# Side-chain swaps in an antibody Fv designed against a Brevundimonas KfrA-domain protein

The target was a KfrA N-terminal DNA-binding domain-containing protein from Brevundimonas, possibly a single domain of it. Its binding site was largely helical, with a tyrosine and glutamates beside a nonpolar patch of leucines and alanines.

Target sequence: MSSRPTCLERAYQLAESGSCRDLREIAAALKREGFTGIRAQLEGRSLTNALRALCRSNFRQADEATG

Starting Fv: VH: QVQLQESGPGLVKPSETLSLTCTVSGGSINESLVRWGWIRQPPGKGLEWIGSISSTGIPYYNPSLKSRVTISVDTSKNQFSLKMNSMTAADTAVYYCARSEILFGGGGGAALGSSFEYWGQGTLVTVSS VL: QSALTQPPSVSGAPGQRVAISCTGSSANTIGVGNVHWYQQLPRTAPKLLIYGNNQRPSGVPDRFSGSQSGTSASLVITGLQPEDEADYFCQSTGKNFITTVFGTGTKVTVL

Predicted starting complex, target first:
């Protein structure tokens, strides 16, 4: 892996982190981080289903981290 | 080259907790976009995925085992671990640790459960009174 | 939840072609997720043989090939050799797209 993630690699990291509720929020975060061509790169049933599943599994509101 | 080695007891009494550790050498457990997994195989039978954990500590479990499985990572020792409660004779198996990497391209992309390219040698765990 | 379905065994003479199917159900995601294949020699750990449906890791002979269509995947061994006698497992994702599921396993016998 390179030191800077690709758009797809970063999308996966965002989904796993729990900071994004869904694919729309991933795309918004990617745009804020300076990625381009985001919509075209986030196409395809397999990819989008995987990203949605990670978001569903891992999403946490900021104040939910306390045990 | 990344190598994995399982360690732990070979014998567990019914109802007790199995505790296994996988030691990673030749690479860092903190590597981005990889998963560290546990897979078991009852003698003469097929492979069953138990669970995996990301380098950042996010675990994923087989739904049929989730209620009694905990996977954790200890980055200071370059190790990850499996705990499985309430062991029964049906849990007798060879337990493998393994490393997988997220795959991109090829019309599918970044599904979890990417291929496991590095495996430990396996350790037999027998559940017997 | 459900394992991917494979035939329990296949056989062939040296030099022949054998094929192993791997079939999903509504409980798993062949057709949407990538399929990987493993070879397991007796008393050894599984070894990655095919990844991403049809890619060979370095060191795997080109007589091994993989394909996927619909909810089914296939591993093909051409030019069957005695050392190919082993168990073969497919693997993909569960229906929730974040878990892993293995196939039931196929024993290849070289006659």
């Amino acid at each position: 892996m390179s030191s800077r993630p690709t758009c797809l690699e970063r999308a996966y990291q965002l989904a796993e982190s729990g900071s994004c509720r869904d694919l729309r929020e991933i795309a918004a975060a990617l745009k804020r981080e300076g990625f381009t061509g985001i919509r075209a790169q986030l196409e395809g049933r397999s990819l989008t289903n995987a990203l949605r599943a990670l978001c569903r599994s891992n999403f946490r509101q900021a104040d939910e981290a306390t045990g | 080259q990344v190598q994995l080695q399982e360690s732990g007891p070979g014998l567990v009494k019914p109802s007790e907790t199995l505790s296994l550790t996988c030691t990673v050498s030749g690479g860092s457990i903190n590597e981005s976009l990889v998963r560290w997994g546990w897979i078991r195989q009852p003698p003469g039978k097929g492979l069953e995925w138990i669970g995996s954990i990301s380098s950042t500590g996010i675990p994923y479990y087989n739904p049929s085992l989730k209620s009694r499985v905990t996977i954790s990572v200890d980055t200071s020792k370059n190790q990850f671990s499996l705990k499985m409660n309430s062991m029964t004779a049906a849990d007798t198996a060879v337990y493998y640790c393994a490393r997988s990497e997220i795959l991109f391209g090829g019309g599918g992309g970044a599904a979890l459960g990417s291929s496991f390219e590095y495996w430990g040698q396996g350790t037999l765990v027998t559940v017997s009174s | 939840q459900s394992a991917l379905t494979q035939p329990p065994s296949v056989s062939g003479a040296p030099g022949q072609r054998v094929a192993i199917s791997c079939t999903g159900s509504s409980a798993n995601t062949i057709g949407v997720g990538n399929v990987h294949w493993y070879q397991q020699l007796p008393r050894t750990a599984p070894k990655l043989l095919i990844y991403g449906n049809n890619q060979r890791p370095s060191g795997v002979p080109d007589r091994f090939s993989g394909s996927q269509s619909g909810t089914s995947a296939s591993l093909v061994i051409t030019g069957l050799q005695p050392e190919d006698e082993a168990d073969y497992f497919c693997q993909s994702t569960g229906k929730n797209f974040i878990t892993t599921v293995f196939g039931t396993g196929t024993k290849v016998t070289v006659l």

All effects on binding reported here, like the structures behind them, came from computational prediction and not from experiment. Heavy- and light-chain residues carry the prefixes H: and L:, target residues carry none, and each chain is numbered sequentially. The parent in each trial was the best design up to that point.

In the starting design, H:Leu33, H:Ile102 and H:Leu112 surrounded Tyr12, while H:Arg35 hydrogen-bonded to it and formed a salt bridge with Glu16. H:Tyr60 hydrogen-bonded to Glu16 and Asn58, and CDR-L3 lay along the helix from Asn49 to Leu54.

## Trial 1: H:Arg35His + H:Phe104Trp + L:Phe97Tyr

These swaps, placed in the parent, shifted predicted binding unfavorably. H:Phe104 had rested on Leu8 and Glu9, and L:Phe97 on Asn49 and Ala50, but the variant could not be placed reliably. Both positions stayed aromatic, whereas a short, mostly neutral histidine probably could not maintain the H:Arg35 salt bridge to Glu16.

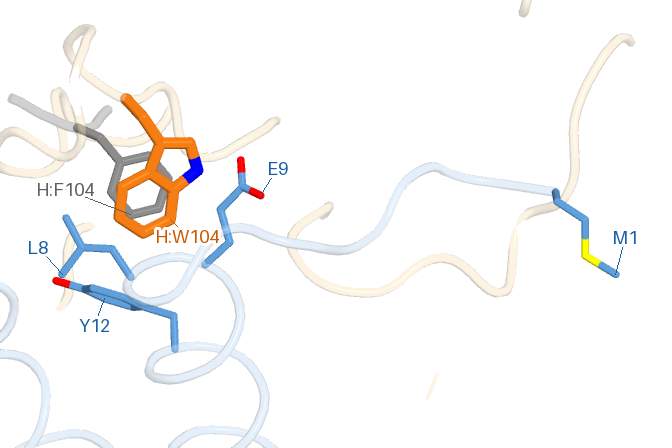
H:Phe104Trp is shown with the old side chain in gray, the new one in orange, and target residues Leu8, Glu9 and Tyr12 in blue. These views use one predicted model apiece and draw its polar contacts as dashes; the text counts only contacts that most of the models share.

## Trial 2: H:Phe104Asn + L:Ile98Trp

For this pair, the predicted direction of binding was sharply downward, and no dependable complex emerged. Asparagine removed the ring that had covered Leu8 and Glu9, while tryptophan may have been too bulky for the place of L:Ile98 against Ala53 and Leu54. Either could have been responsible.

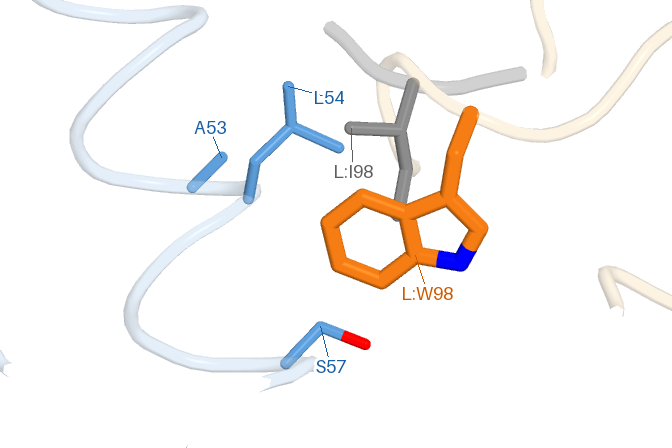
L:Ile98Trp is shown beside target Ala53, Leu54 and Ser57.

## Trial 3: H:Arg35Asn + L:Phe97Val

The two swaps were predicted to render the Fv less potent at binding than the parent. Its position on the target was uncertain. Asparagine lacks the reach and charge with which H:Arg35 had engaged Tyr12 and Glu16, and valine presumably offered Asn49 and Ala50 less surface than phenylalanine.

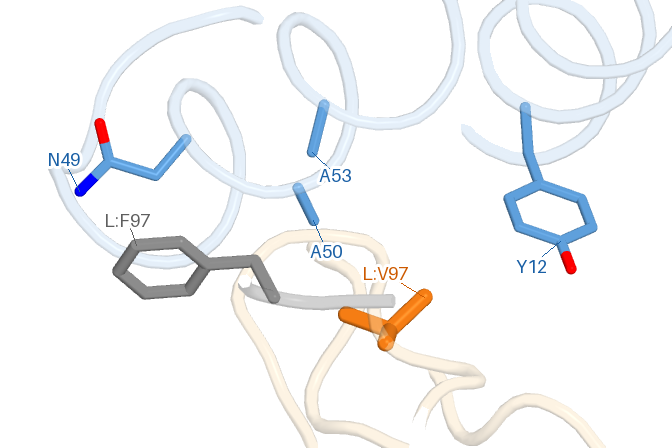
L:Phe97Val is overlaid on the parent's pose near target Tyr12, Asn49, Ala50 and Ala53.

## Trial 4: H:Ile102Thr + H:Gly108Arg

These CDR-H3 swaps left predicted binding about where it was and were not kept. Threonine, branched like isoleucine, still lay against Tyr12. H:Arg108 found no stable partner, and the backbone hydrogen bond from H:Gly108 to Leu47 disappeared, suggesting that it was dispensable. H:Phe104 also left Leu8 and Glu9, while H:Leu103 took up contact with Glu9.

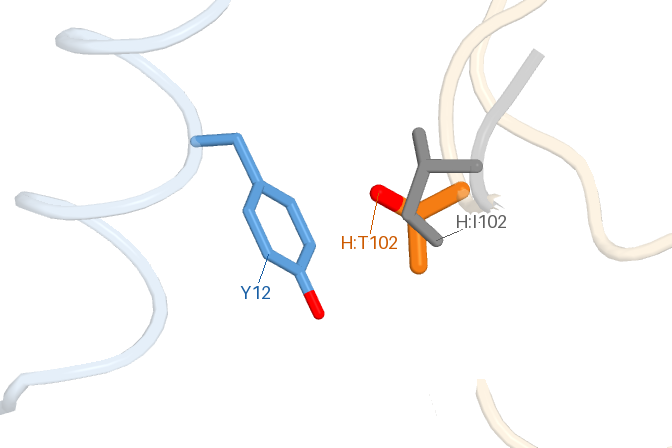
H:Ile102Thr is shown with target Tyr12.

## Trial 5: H:Arg35Gln + H:Ile58Phe

With this combination, computed binding fell steeply, and the new contacts could not be established. Glutamine can hydrogen-bond but cannot form a salt bridge, and phenylalanine added bulk where H:Ile58 had met Glu16. Both swaps may therefore have disturbed the hold on the same glutamate.

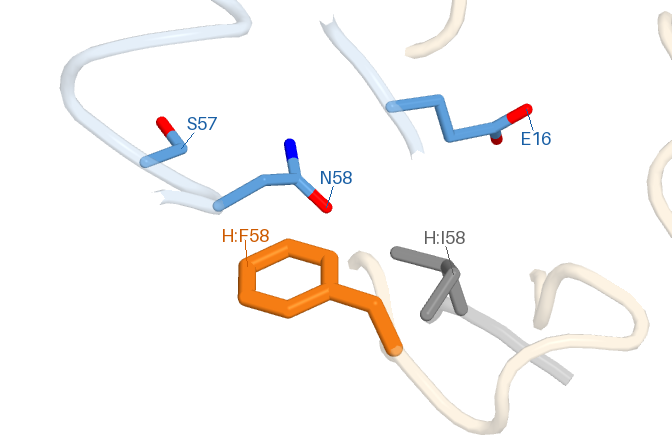
H:Ile58Phe is shown near target Glu16, Ser57 and Asn58.

## Trial 6: H:Ile102Val + L:Asn96Gly + L:Phe97Met

This set left the Fv about as potent a binder as the parent in the prediction and was not carried forward. In a shifted pose, H:Val102 retained Tyr12, L:Met97 met Tyr12 instead of Asn49 and Ala50, and L:Gly96 remained peripheral. H:Ile58 lost Glu16, and L:Val32 lost Arg45. Position H:102 again appeared to tolerate a smaller branched residue.

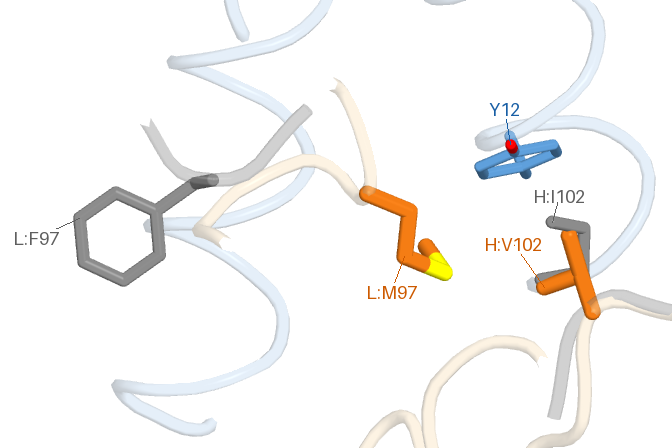
L:Phe97Met and H:Ile102Val are shown with target Tyr12, with the parent overlaid on the new pose.

## Trial 7: H:Arg35Asp + H:Glu101Val + H:Gly108His

Introduced into the parent, these swaps moved modelled binding unfavorably and gave no trustworthy pose. H:Glu101 had made no lasting contact, and H:Gly108 had bonded through its backbone. The likeliest cause was aspartate at H:35, which put a negative charge where arginine had paired with Glu16.

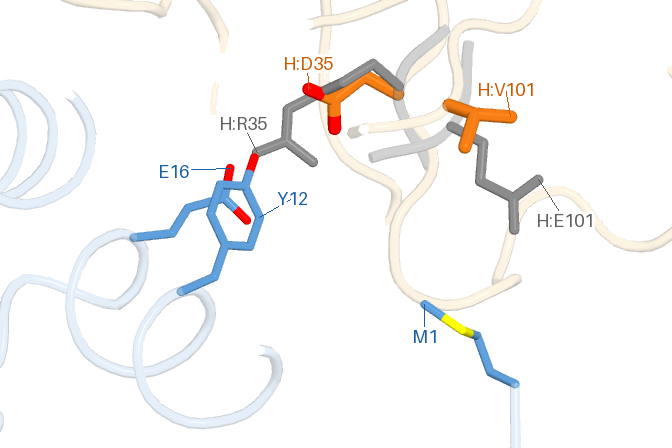
H:Arg35Asp and H:Glu101Val are overlaid on the parent's pose near target Met1, Tyr12 and Glu16.

## Trial 8: H:Thr56Ile + H:Ile58Arg

For this CDR-H2 pair, the predicted direction of binding was upward, and the variant became the parent. H:Thr56 had lacked a steady contact, whereas isoleucine lay against Glu16. H:Arg58 replaced nonpolar contact with Glu16 by hydrogen bonds to the backbone of Glu16 and Ser17, and also met Asn58. Exposed carbonyls at a helix end suit arginine, although either swap could have supplied the gain. Elsewhere, H:Leu33 gained Gln13, and H:Leu103 took over Leu8 and Glu9 from H:Phe104.

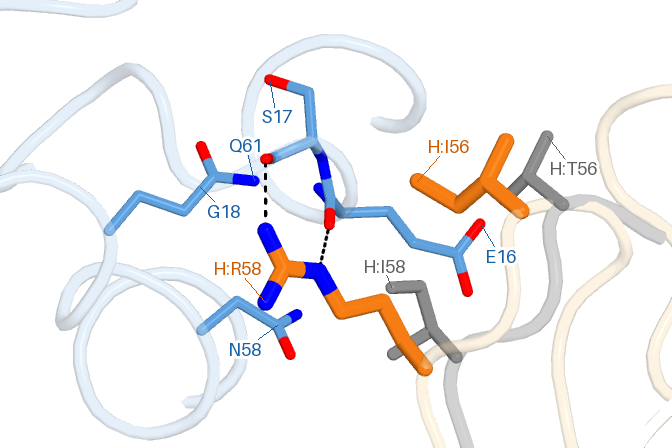
H:Thr56Ile and H:Ile58Arg are shown with target Glu16, Ser17 and Asn58.

## Trial 9: H:Leu33Ala + L:Gly33Tyr

These swaps were expected to make the Fv a less potent binder than its parent. H:Leu33 had spanned Glu9, Tyr12 and Gln13, but alanine reached only Glu9. L:Tyr33 made no stable contact where glycine had grazed Ser46. Although H:Ile56 gained Gln13 and Ser17, reduced coverage of Tyr12 plausibly outweighed this.

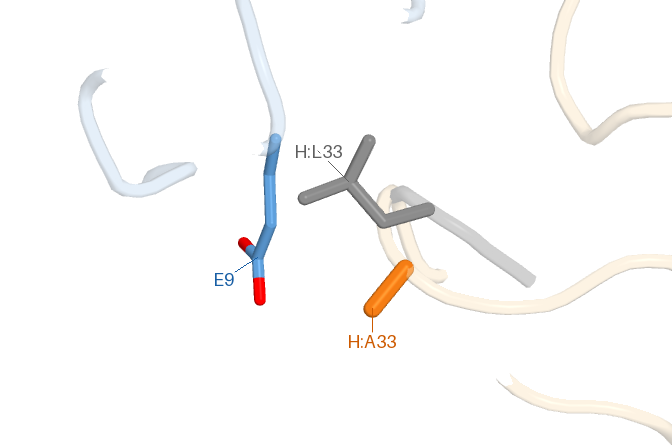
H:Leu33Ala is shown beside target Glu9, with the parent overlaid on the new pose.

## Trial 10: H:Arg58Trp + L:Phe97Leu + L:Ile98Leu

In the parent, this set caused a large unfavorable shift in predicted binding, leaving the complex poorly defined. Tryptophan probably could not reproduce the arginine's bonds to the Glu16 and Ser17 backbone. The leucines kept CDR-L3 hydrophobic but reshaped the surface that had fitted Asn49, Ala50, Ala53 and Leu54.

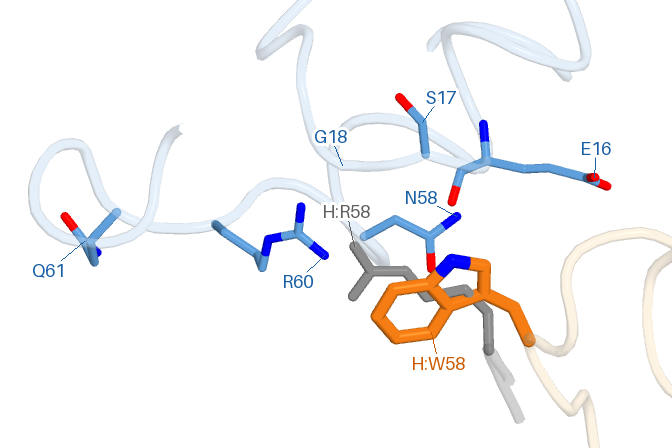
H:Arg58Trp is shown near target Glu16, Ser17 and Asn58.

## Trial 11: H:Arg58Glu + H:Tyr60Ser

Computed binding went sharply downward with this pair, and no reliable pose was found. Glutamate cannot donate hydrogen bonds as H:Arg58 could, and it may have repelled Glu16. Serine was probably too short to bridge Glu16 and Asn58 or cover Leu54 as H:Tyr60 had.

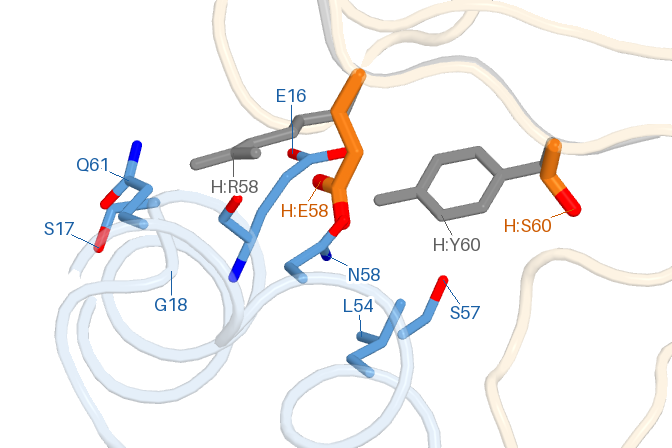
H:Arg58Glu and H:Tyr60Ser are overlaid on the parent's pose near target Glu16, Ser17, Leu54 and Asn58.

## Trial 12: H:Leu33Phe + H:Arg58Ile + H:Leu103Arg

Together, these swaps were predicted to render the Fv far more potent at binding, and the variant became the parent. H:Phe33 touched Glu9, Tyr12 and Gln13 as leucine had, but its broad ring may have covered them better. H:Arg103 gave up the leucine's contacts with Leu8, Glu9 and Tyr12, and H:Phe104 returned to Leu8 and Glu9.

The restored H:Ile58 only brushed Glu16 and Asn58, so the arginine's hydrogen bonds were apparently not essential here. H:Ile56 gained Ser17, while H:Ser32 lost its bond to Gln13. These exchanges did not fully explain the size of the gain, and no single swap could be credited.

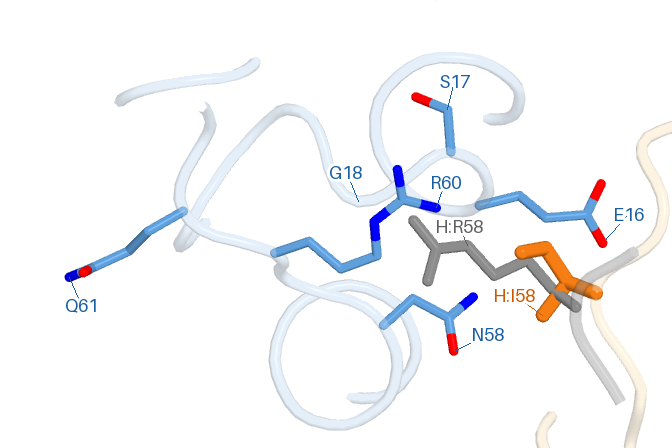
H:Arg58Ile is shown with target Glu16, Ser17 and Asn58.

## Trial 13: H:Phe33Leu + H:Ile58Thr + L:Lys95Asp

Placed in the new parent, these swaps shifted modelled binding unfavorably. The pose moved, and H:Leu33 kept Tyr12 and Gln13 but not Glu9. H:Thr58 formed hydrogen bonds to Asn58 and Arg60, while L:Asp95 stayed marginal. H:Ile56 lost Glu16, H:Tyr60 lost Leu54 and H:Ile102 lost Tyr12, suggesting that new bonds at the rim did not repay lost central packing.

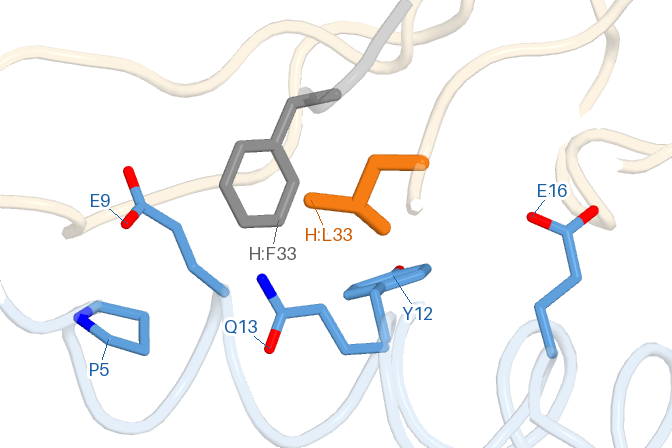
H:Phe33Leu is shown beside target Glu9, Tyr12 and Gln13.

## Trial 14: H:Phe33Ile + H:Ala111Pro + L:Asn96Asp

For this set, the direction of predicted binding was steeply downward, with no credible placement. Isoleucine removed the ring lying across Glu9, Tyr12 and Gln13. H:Ala111 and L:Asn96 had only skimmed the target, but proline could have distorted CDR-H3, and aspartate added charge near Ala50 and Ala53.

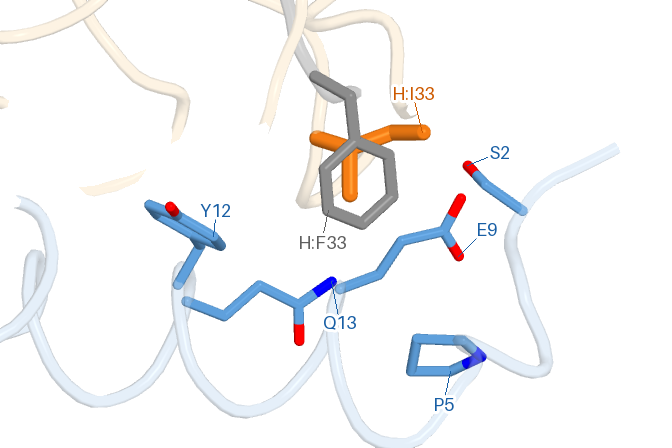
H:Phe33Ile is shown near target Pro5, Glu9, Tyr12 and Gln13.

## Trial 15: H:Phe33Asn + H:Ile58Tyr + L:Ile98Glu

This combination gave an Fv computed to bind far less potently than the parent, in an unresolved orientation. Polar residues replaced both the ring over Tyr12 and the isoleucine against Leu54 and Ser57, probably weakening two hydrophobic contacts at once. Tyrosine also added bulk at the lightly engaged H:58.

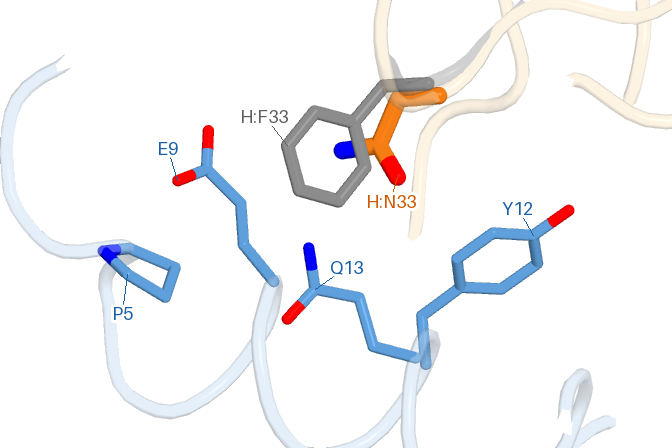
H:Phe33Asn is overlaid on the parent's pose near target Glu9, Tyr12 and Gln13.

## Trial 16: H:Ser114Arg + L:Gly33Gln

Added to the parent, this pair shifted predicted binding very unfavorably. Neither original residue had a stable target contact and the variant had no dependable pose, so contacts did not explain the result. The larger side chains may have crowded the binding loops.

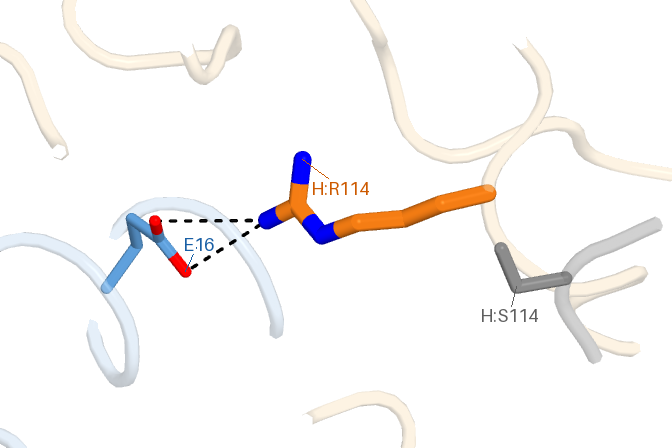
H:Ser114Arg is shown with target Glu16.

## Trial 17: H:Phe33Ile + H:Phe104His + L:Asn96Tyr

Modelled binding turned sharply downward with these swaps, and the interface could not be defined. Both phenylalanines had contacted Glu9 and Tyr12, with H:Phe104 also covering Leu8. Branched isoleucine and the more polar histidine probably fitted this surface less well, although the large tyrosine at peripheral L:96 could have contributed.

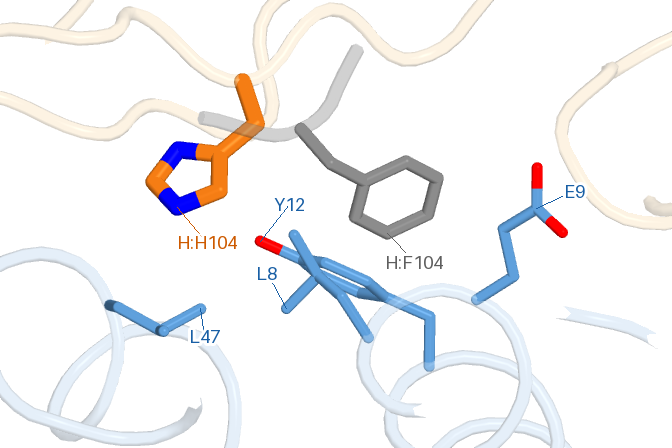
H:Phe104His is shown beside target Leu8, Glu9, Tyr12 and Leu47.

## Trial 18: H:Tyr60Lys + H:Ile102Leu + H:Ala110Thr

These swaps were predicted to make the Fv a far less potent binder than the parent. In a different pose, H:Lys60 bonded to the Ser57 backbone and formed a salt bridge with Asp63, replacing the tyrosine's contacts with Glu16, Leu54 and Asn58. H:Leu102 retained Tyr12, but H:Thr110 lost the alanine's contact with Leu47. The new charge pair apparently did not compensate.

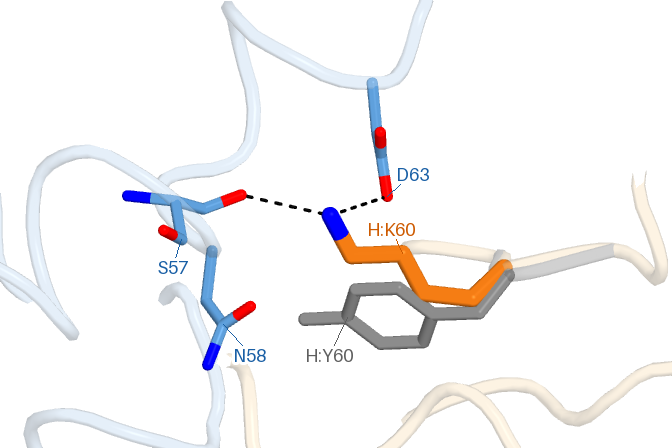
H:Tyr60Lys is shown near target Ser57, Asn58 and Asp63, with the parent overlaid on the new pose.

## H:Leu33Phe + H:Thr56Ile + H:Leu103Arg

The best design came from trial 12 and differed from the start by these three swaps, H:58 having returned to isoleucine. It was predicted to bind far better than the starting Fv, with moderate confidence in the modelled interface.

Final Fv: VH: QVQLQESGPGLVKPSETLSLTCTVSGGSINESFVRWGWIRQPPGKGLEWIGSISSIGIPYYNPSLKSRVTISVDTSKNQFSLKMNSMTAADTAVYYCARSEIRFGGGGGAALGSSFEYWGQGTLVTVSS VL: QSALTQPPSVSGAPGQRVAISCTGSSANTIGVGNVHWYQQLPRTAPKLLIYGNNQRPSGVPDRFSGSQSGTSASLVITGLQPEDEADYFCQSTGKNFITTVFGTGTKVTVL

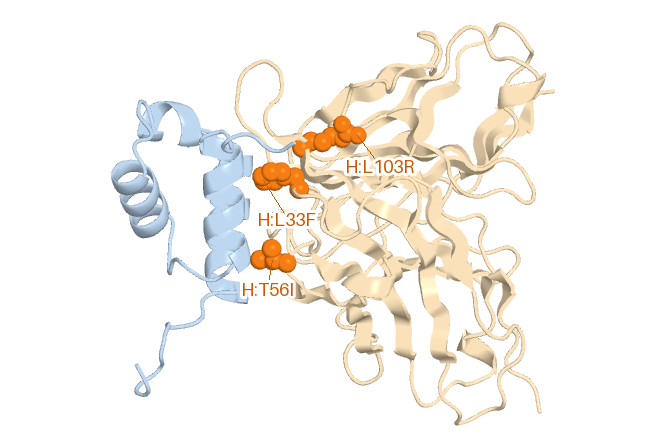
The final complex is shown with the target in pale blue, the Fv in pale orange, and side chains that differ from the start as orange spheres.

## What the target wants from a binder

The predictions favored a hydrophobic enclosure around Tyr12, built from the rings of H:Phe33, H:Phe104 and L:Phe97 together with H:Leu112 and H:Ile102, where valine or threonine appeared tolerable. At Glu16 they favored a salt bridge from H:Arg35, packing from H:Ile56, and a hydrogen bond from H:Tyr60, which also reached Asn58 and Leu54. Nonpolar L:Ile98 and small H:Ala110 covered Leu54 and Leu47, respectively.

The predictions disfavored every variant that replaced H:Arg35, H:Tyr60, H:Phe104 or L:Ile98, or that gave up H:Phe33. Aromatic or acidic residues at H:58 and bulky residues at L:33 or H:114 also accompanied losses. Because swaps always came in groups, these preferences remained inferences, but they pointed toward preserving the packing and charge pairing around Tyr12 and Glu16 ahead of adding polar bonds at the rim.